A binder for this site faces a mixed chemical problem: it must cover aromatic and aliphatic side chains on a largely helical surface while accommodating the charges scattered among them. The target is a PD-(D/E)XK nuclease domain-containing protein from Gammaproteobacteria bacterium AqS3, and the design is a three-helix minibinder of 63 residues. All structures and binding effects here are computed, not measured.

Target: MNGEGNGNGGPGGDTSSGGKFENKVIRKAIRILRKNGYRFNKTGVKNVHTVMLGEKHVATICRERAFPKYLKCKKIDCRKLLGKEYWPDAVVIHEEQRMLYIIEAKSQTQGGSVDEKLQTCDFKKRQFKVLAKHLQMRNAEYIYVLEEAWFRNKTFYDEVFKYIKWVGCDYHFDEIPLAQMGLYDTQPDS

Starting binder: MSEDERLRRLMEALGRFGAIYEAVLDAEGREAAFAALRRMIDDLPEEEARFLREELERLERFR

Here is the predicted structure of the unmutated complex.
Amino acid sequence: MNGEGNGNGGPGGDTSSGGKFENKVIRKAIRILRKNGYRFNKTGVKNVHTVMLGEKHVATICRERAFPKYLKCKKIDCRKLLGKEYWPDAVVIHEEQRMLYIIEAKSQTQGGSVDEKLQTCDFKKRQFKVLAKHLQMRNAEYIYVLEEAWFRNKTFYDEVFKYIKWVGCDYHFDEIPLAQMGLYDTQPDS
Amino acid sequence: MSEDERLRRLMEALGRFGAIYEAVLDAEGREAAFAALRRMIDDLPEEEARFLREELERLERFR
């Protein structure tokens, strides 16, 4: 079943054809955040929303490959800086941490080259770190969200998972790691 | 040459490296992809070549 396309309003309810698994992952993250008091405000750029907790602008989310449009709004010429544009599935810009989180959703319906393509995270992270500096961010993190049903408990992937961690990237199954990213803390700091 | 222009050259080379890896991997497999990357690196100026050799070594470390 493809994603529902629309129906719940806001950033998670829309139209993208970016993959059934990707849509599921993003919509779940948005649902969790809304349930925990976060609001999503339009920015005038499609698929770019500010993430608010009360009056605090906690983060900005670029979904459905919208990050290049966000960069244009910030007057960052990605092609001038990197020689090309990159279109990650989603990017979360954490305003207070000054962290750029690159989110790539991966599902597998056929064996083979998908596992070897996971190794590209190393050099992609390096390029996103350049963009992060130009956005006045401290750093960038590159995170795979892997479909658990395919990737977990297959010894074939053990070495790739070690590689991802060794090069300073990260992976999680089925879910965007909101707590690790500082976006899911239901305990008041009072 | 300015530091910004040097960084842009290195990042452009890295982008081409990644594009070649993914395309040849899909069409011909892992060993063909590494061979194509080695050929690309051999044709680059020294600084880009050195940079990408390090990337290739990291990529190859995964069996």

Each mutant is compared with the template, the best design so far. Swaps are always in the binder, and residues numbered above 63 belong to the target.

Problem: L14 rests against target F123, R126 and Q127. E55 touches F123 and forms a salt bridge with R126, but lies near acidic D122. What does L14R/E55R do?

Solution: Predicted binding is greatly reduced, and no reliable pose emerges. Two new positive charges near R126 probably cause repulsion, and the leucine's hydrophobic packing may also be missed.

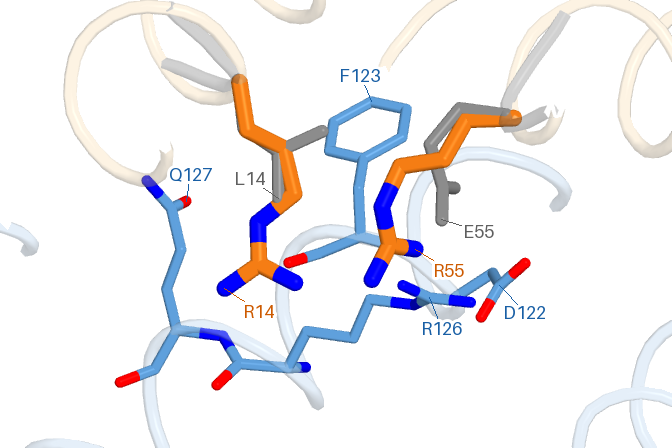
L14R/E55R overlaid on the template pose near target D122, F123, R126 and Q127, with old side chains gray, new ones orange and target residues blue. Throughout, dashed lines are the polar contacts of just the one model drawn; some don't hold up in repeat predictions, and the text doesn't count them.

Problem: F51 grazes target R126, and R61 lies against W166. How does F51I/R61A fare?

Solution: It ranks lower and cannot be placed with confidence. Alanine may be too short to cover W166, though either swap could be responsible.

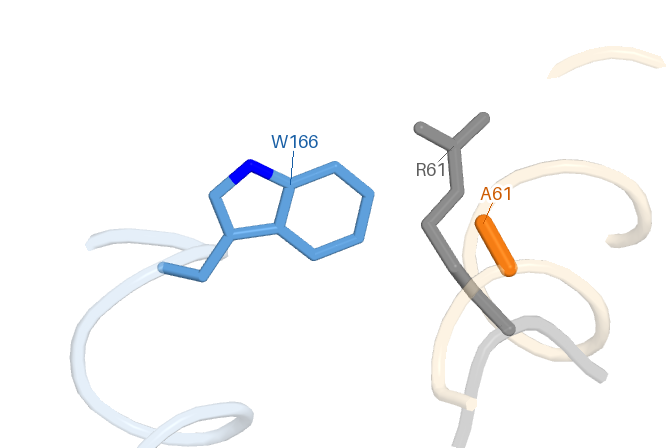
R61A beside target W166.

Problem: A19 has no stable target contact, while F62 touches Y163. What follows from A19D/F62Y?

Solution: Predicted binding is much stronger, and this mutant becomes the template. D19 forms a salt bridge with K84. Y62 keeps Y163, adds packing against Q119, E159 and V160, and hydrogen-bonds to D115. Both swaps plausibly help, one by pairing opposite charges and the other by adding a hydroxyl without giving up the ring.

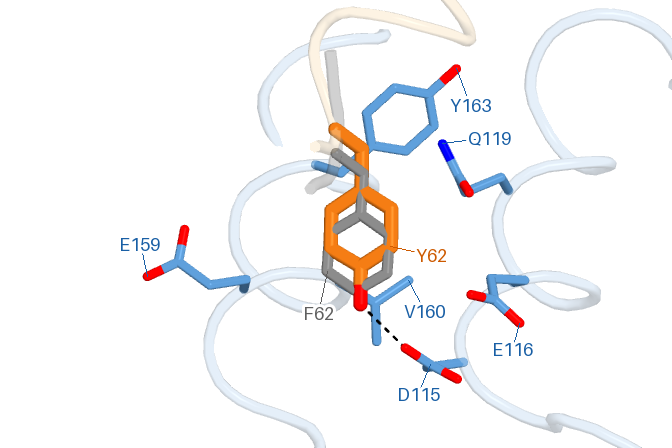
F62Y among target D115, Q119, E159, V160 and Y163.

Problem: L59 meets target Q119 through packing and a backbone hydrogen bond, and R61 touches W166. What is the effect of L59F/R61L?

Solution: The modelled interface deteriorates sharply. Both positions keep their partners, and F59 even reaches T120 and F123, so the contacts do not explain the loss.

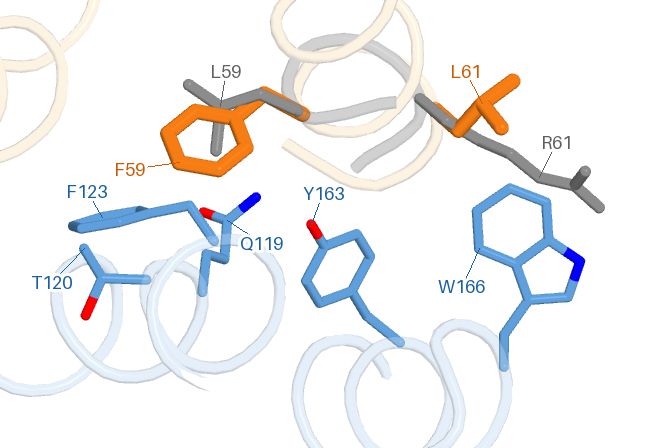
L59F/R61L near target Q119, T120, F123 and W166.

Problem: L7 leans on target V130, and G18 scarcely reaches F123. Where does L7E/G18H rank?

Solution: It ranks far higher, and both swaps are carried forward. E7 still touches V130 while adding a salt bridge with K133 and a hydrogen bond to H134. H18 fits against T120, F123 and K124, apparently filling space that glycine leaves empty. Elsewhere, F51, L59 and Y62 gain packing, while the Y21–Q119 hydrogen bond, the E22–K124 salt bridge and the E55–F123 contact disappear. The two swaps' shares cannot be separated.

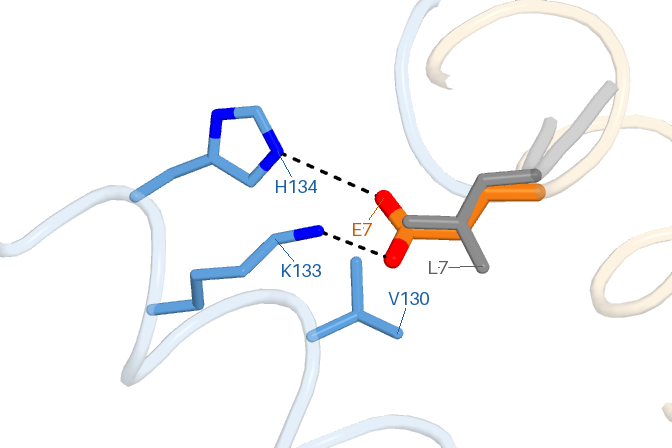
L7E with target V130, K133 and H134.

Problem: F17 sits against target F123, and R61 against W166. What happens with F17H/R61Q?

Solution: The pair is predicted to impair binding severely. H17 and Q61 keep the same partners, but E7 loses its hydrogen bond to H134. Histidine is more polar than phenylalanine and glutamine lacks arginine's charge, so either may suit an aromatic neighbor less well.

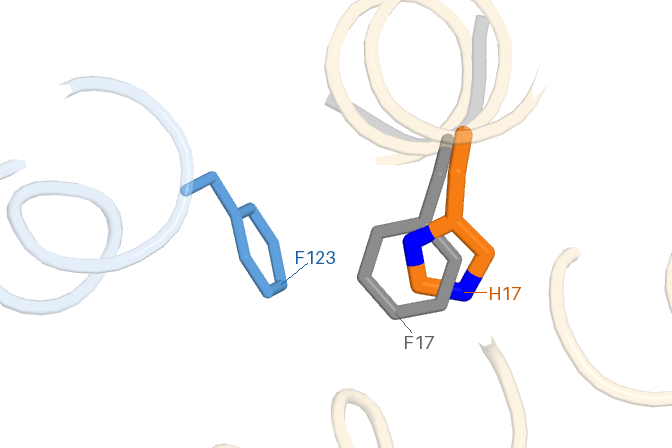
F17H beside target F123.

Problem: E7 engages target V130, K133 and H134. R58 pairs with D122 and touches W166, close to the like charge of R126. How does E7F/R58K compare?

Solution: Predicted binding is far weaker, with no dependable pose. Phenylalanine cannot supply glutamate's polar bonds, and lysine keeps arginine's charge without its flat, hydrogen-bonding head. Either loss could matter.

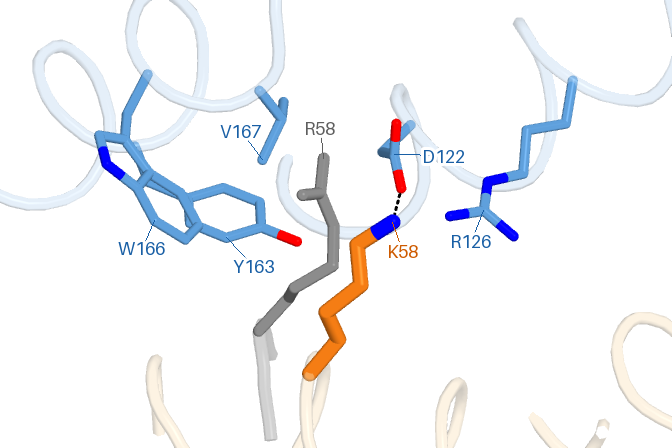
R58K near target D122, R126, W166 and V167.

Problem: F34 makes no lasting target contact. E55 packs and pairs with R126 but remains near D122. What does F34Y/E55V bring?

Solution: Predicted binding is improved, giving a new template. V55 nestles against F123 and R126, and binder E54 takes over the salt bridge. Y21 gains F123 and R30 pairs with E116, while L25, R30 and F51 each shed a contact. Removing an acid beside D122 is a likely benefit, although Y34, still without a stable target partner, could act indirectly.

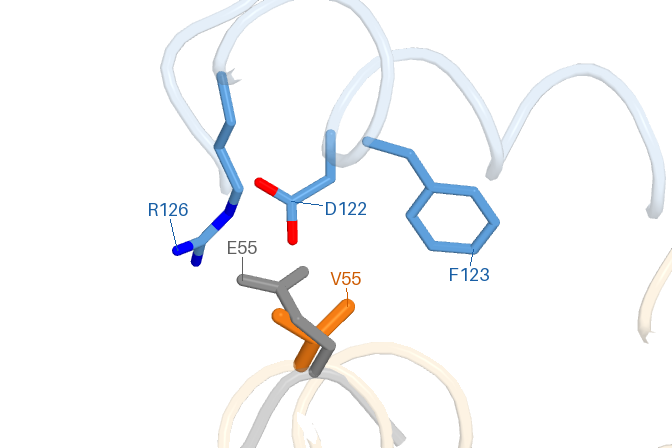
E55V with target D122, F123 and R126.

Problem: E7 contacts target V130, K133 and H134, and L14 contacts F123, R126 and Q127. What comes of E7W/L14M?

Solution: The mutant ranks far lower, and its placement is uncertain. Bulky tryptophan may fit poorly beside K133 and H134, and flexible methionine may not reproduce leucine's packing.

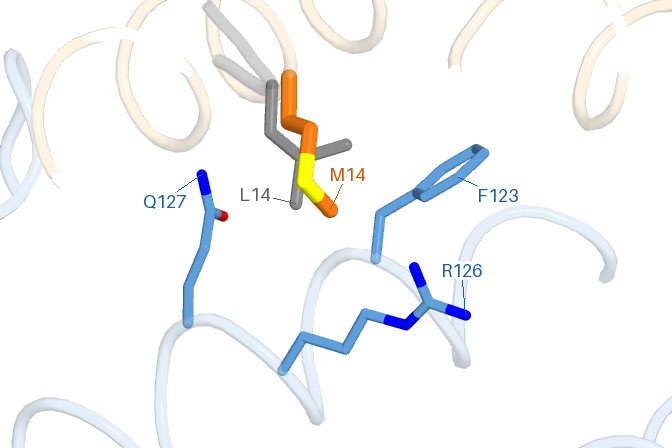
L14M near target F123, R126 and Q127.

Problem: E22 only brushes target K117 and T120, while L25 rests on E116 and K117. How does E22F/L25R perform?

Solution: Predicted binding falls steeply, leaving no trustworthy pose. Losing an acid and adding a base near K117 may spoil the local charge balance.

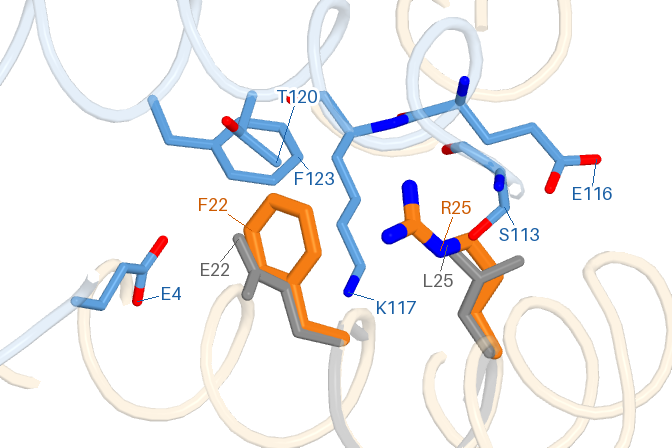
E22F/L25R overlaid on the template pose near target E116, K117 and T120.

Problem: R30 forms a salt bridge with target E116, and F51 lightly touches R126. What does R30S/F51Y change?

Solution: The modelled interface deteriorates. S30 hardly reaches E116, while Y51 settles against R126. H18 gains contacts with K84 and Y86, but R8 leaves K80 and L81, and M11 loses its backbone hydrogen bond to Q127. These losses, with that of the salt bridge, seem to outweigh the gains.

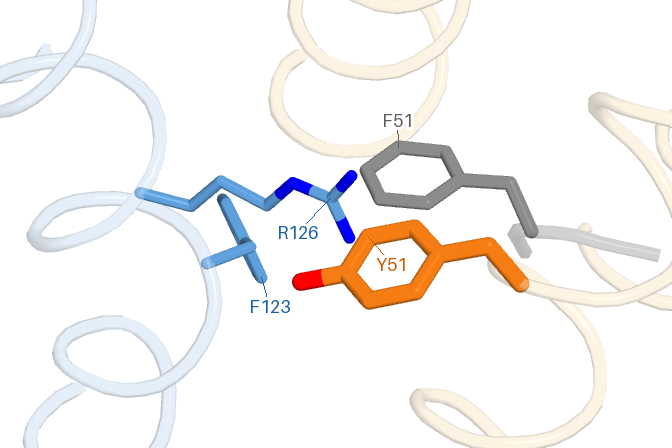
F51Y beside target F123 and R126.

Problem: E7 touches target V130 and bonds to K133 and H134, while E12 skims L82 and G83. Where does E7Q/E12Q stand?

Solution: Predicted binding is essentially unchanged, so the template stays. Q7 retains only V130, while Q12 touches G83 and hydrogen-bonds to the K80 backbone. H18 gains K84 and Y86, and R8 loses K80. Either E7's polar bonds are dispensable or the new contacts compensate.

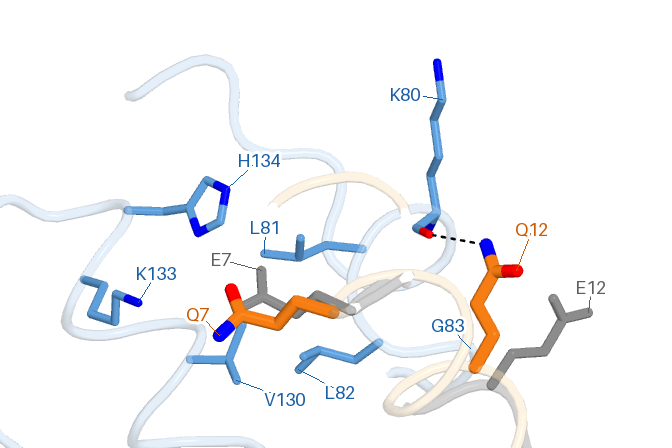
E7Q/E12Q with target K80, G83, V130, K133 and H134.

Problem: R61 lies on target W166, and terminal R63 has no regular partner. What is the result of R61K/R63S?

Solution: It ranks about level and is not adopted. K61 keeps W166, S63 stays free, and D26 gains a hydrogen bond to S113. Another long, positive side chain appears adequate beside the tryptophan.

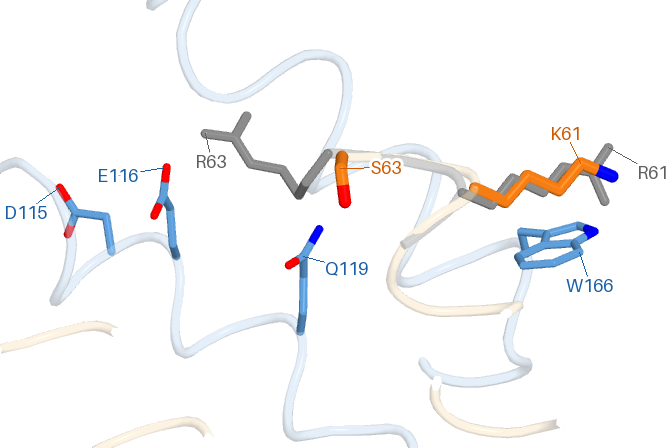
R61K/R63S with target D115, E116, Q119 and W166.

Problem: E7 meets target V130, K133 and H134, whereas R63 has no stable contact. How does E7W/R63N fare?

Solution: Predicted binding is much weaker, and the pose is unresolved. Since position 63 accepts serine in the previous mutant, tryptophan at 7 is the likelier cause.

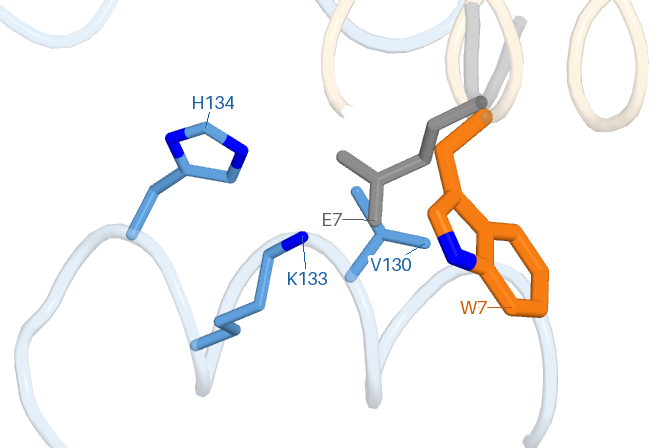
E7W overlaid on the template pose near target V130, K133 and H134.

Problem: In this template, Y62 touches target Y163 and W166, and R63 remains unengaged. What does Y62H/R63K do?

Solution: Predicted binding is about the same, and the template is kept. H62 holds Y163 but not W166, and K63 finds no steady partner. A smaller ring seems sufficient here.

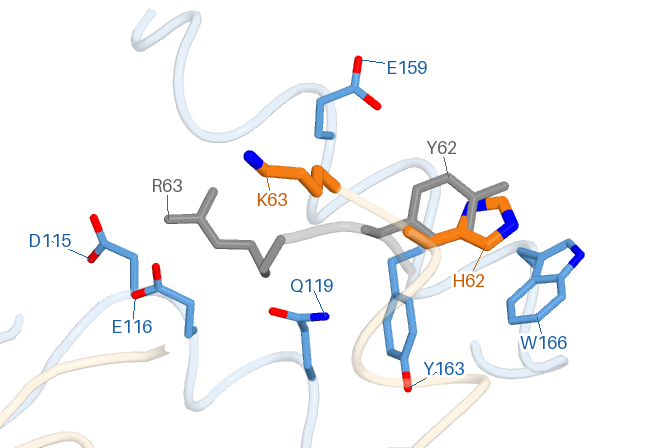
Y62H/R63K with target E159, Y163 and W166.

Problem: E22 sits at the edge of target K117 and T120, and L25 covers E116 and K117. What follows from E22K/L25A?

Solution: The swaps are predicted to impair binding greatly, and no convincing pose is found. Lysine may repel K117, while alanine probably gives up leucine's packing.

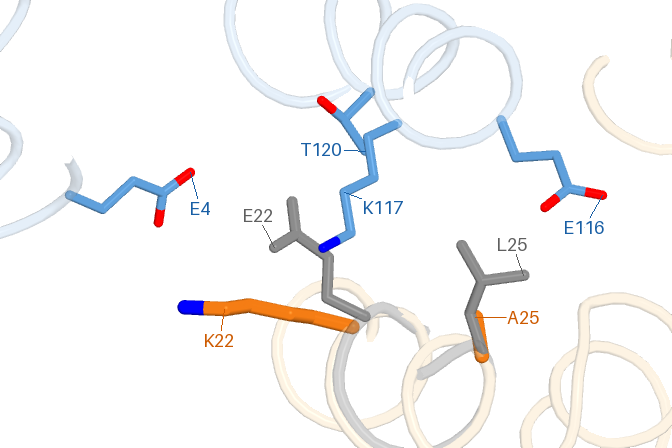
E22K/L25A overlaid on the template pose near target E116, K117 and T120.

Problem: E7 engages target V130, K133 and H134, and E22 grazes K117 and T120. How does E7I/E22H rank?

Solution: It ranks far lower, without a reliable placement. Each swap removes an acid near a target lysine, which may weaken electrostatic attraction.

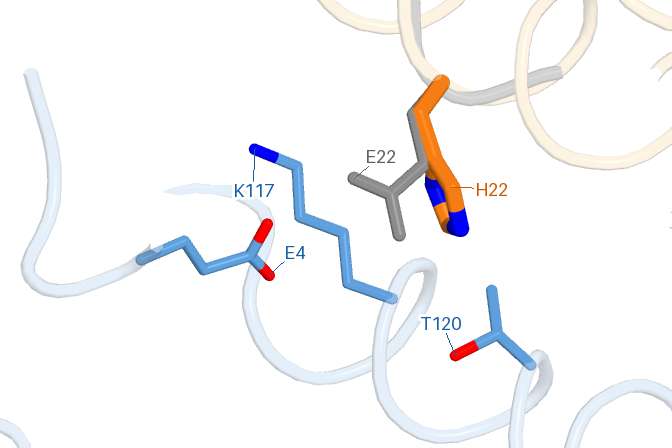
E22H near target K117 and T120.

The best design is the template carrying L7E/G18H/A19D/F34Y/E55V/F62Y. Its interface is confidently modelled, and its predicted binding is far stronger than the starting binder's.

Final binder: MSEDERERRLMEALGRFHDIYEAVLDAEGREAAYAALRRMIDDLPEEEARFLREVLERLERYR

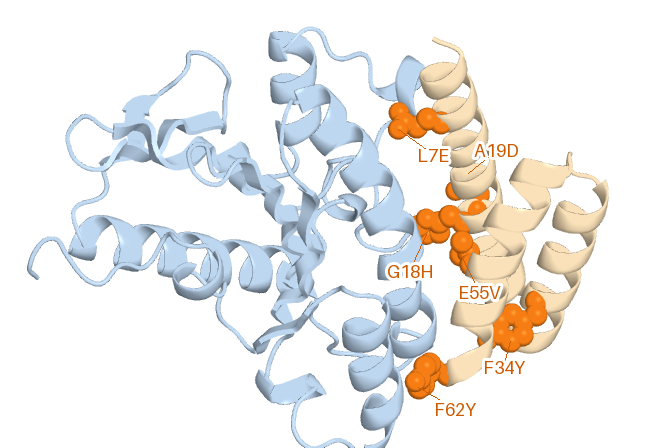
The final complex, with the target pale blue, the binder pale orange and side chains that differ from the start as orange spheres.

For this target, the predictions favor a largely hydrophobic cluster around F123, built from binder L14, F17, H18, Y21, V55 and L59, with M11 extending the packing to L82 and V130 and L25 covering E116 and K117. Near target Y163 and W166, they favor arginine at 58, arginine or lysine at 61, and a polar ring such as tyrosine or histidine at 62.

Around this core, the preferred model pairs opposite charges: binder E7, D19, D26 and E54 with target K133, K84, K117 and R126, and binder R30 and R58 with target E116 and D122. Glutamine also appears acceptable at 7, and position 63 seems permissive.

The predictions argue against hydrophobic residues at 7, added positive charge near target R126 or K117, histidine at 17, and giving up E22, L25, R30 or the charge at 61. Because every mutant combines two swaps, each single-position preference remains an inference.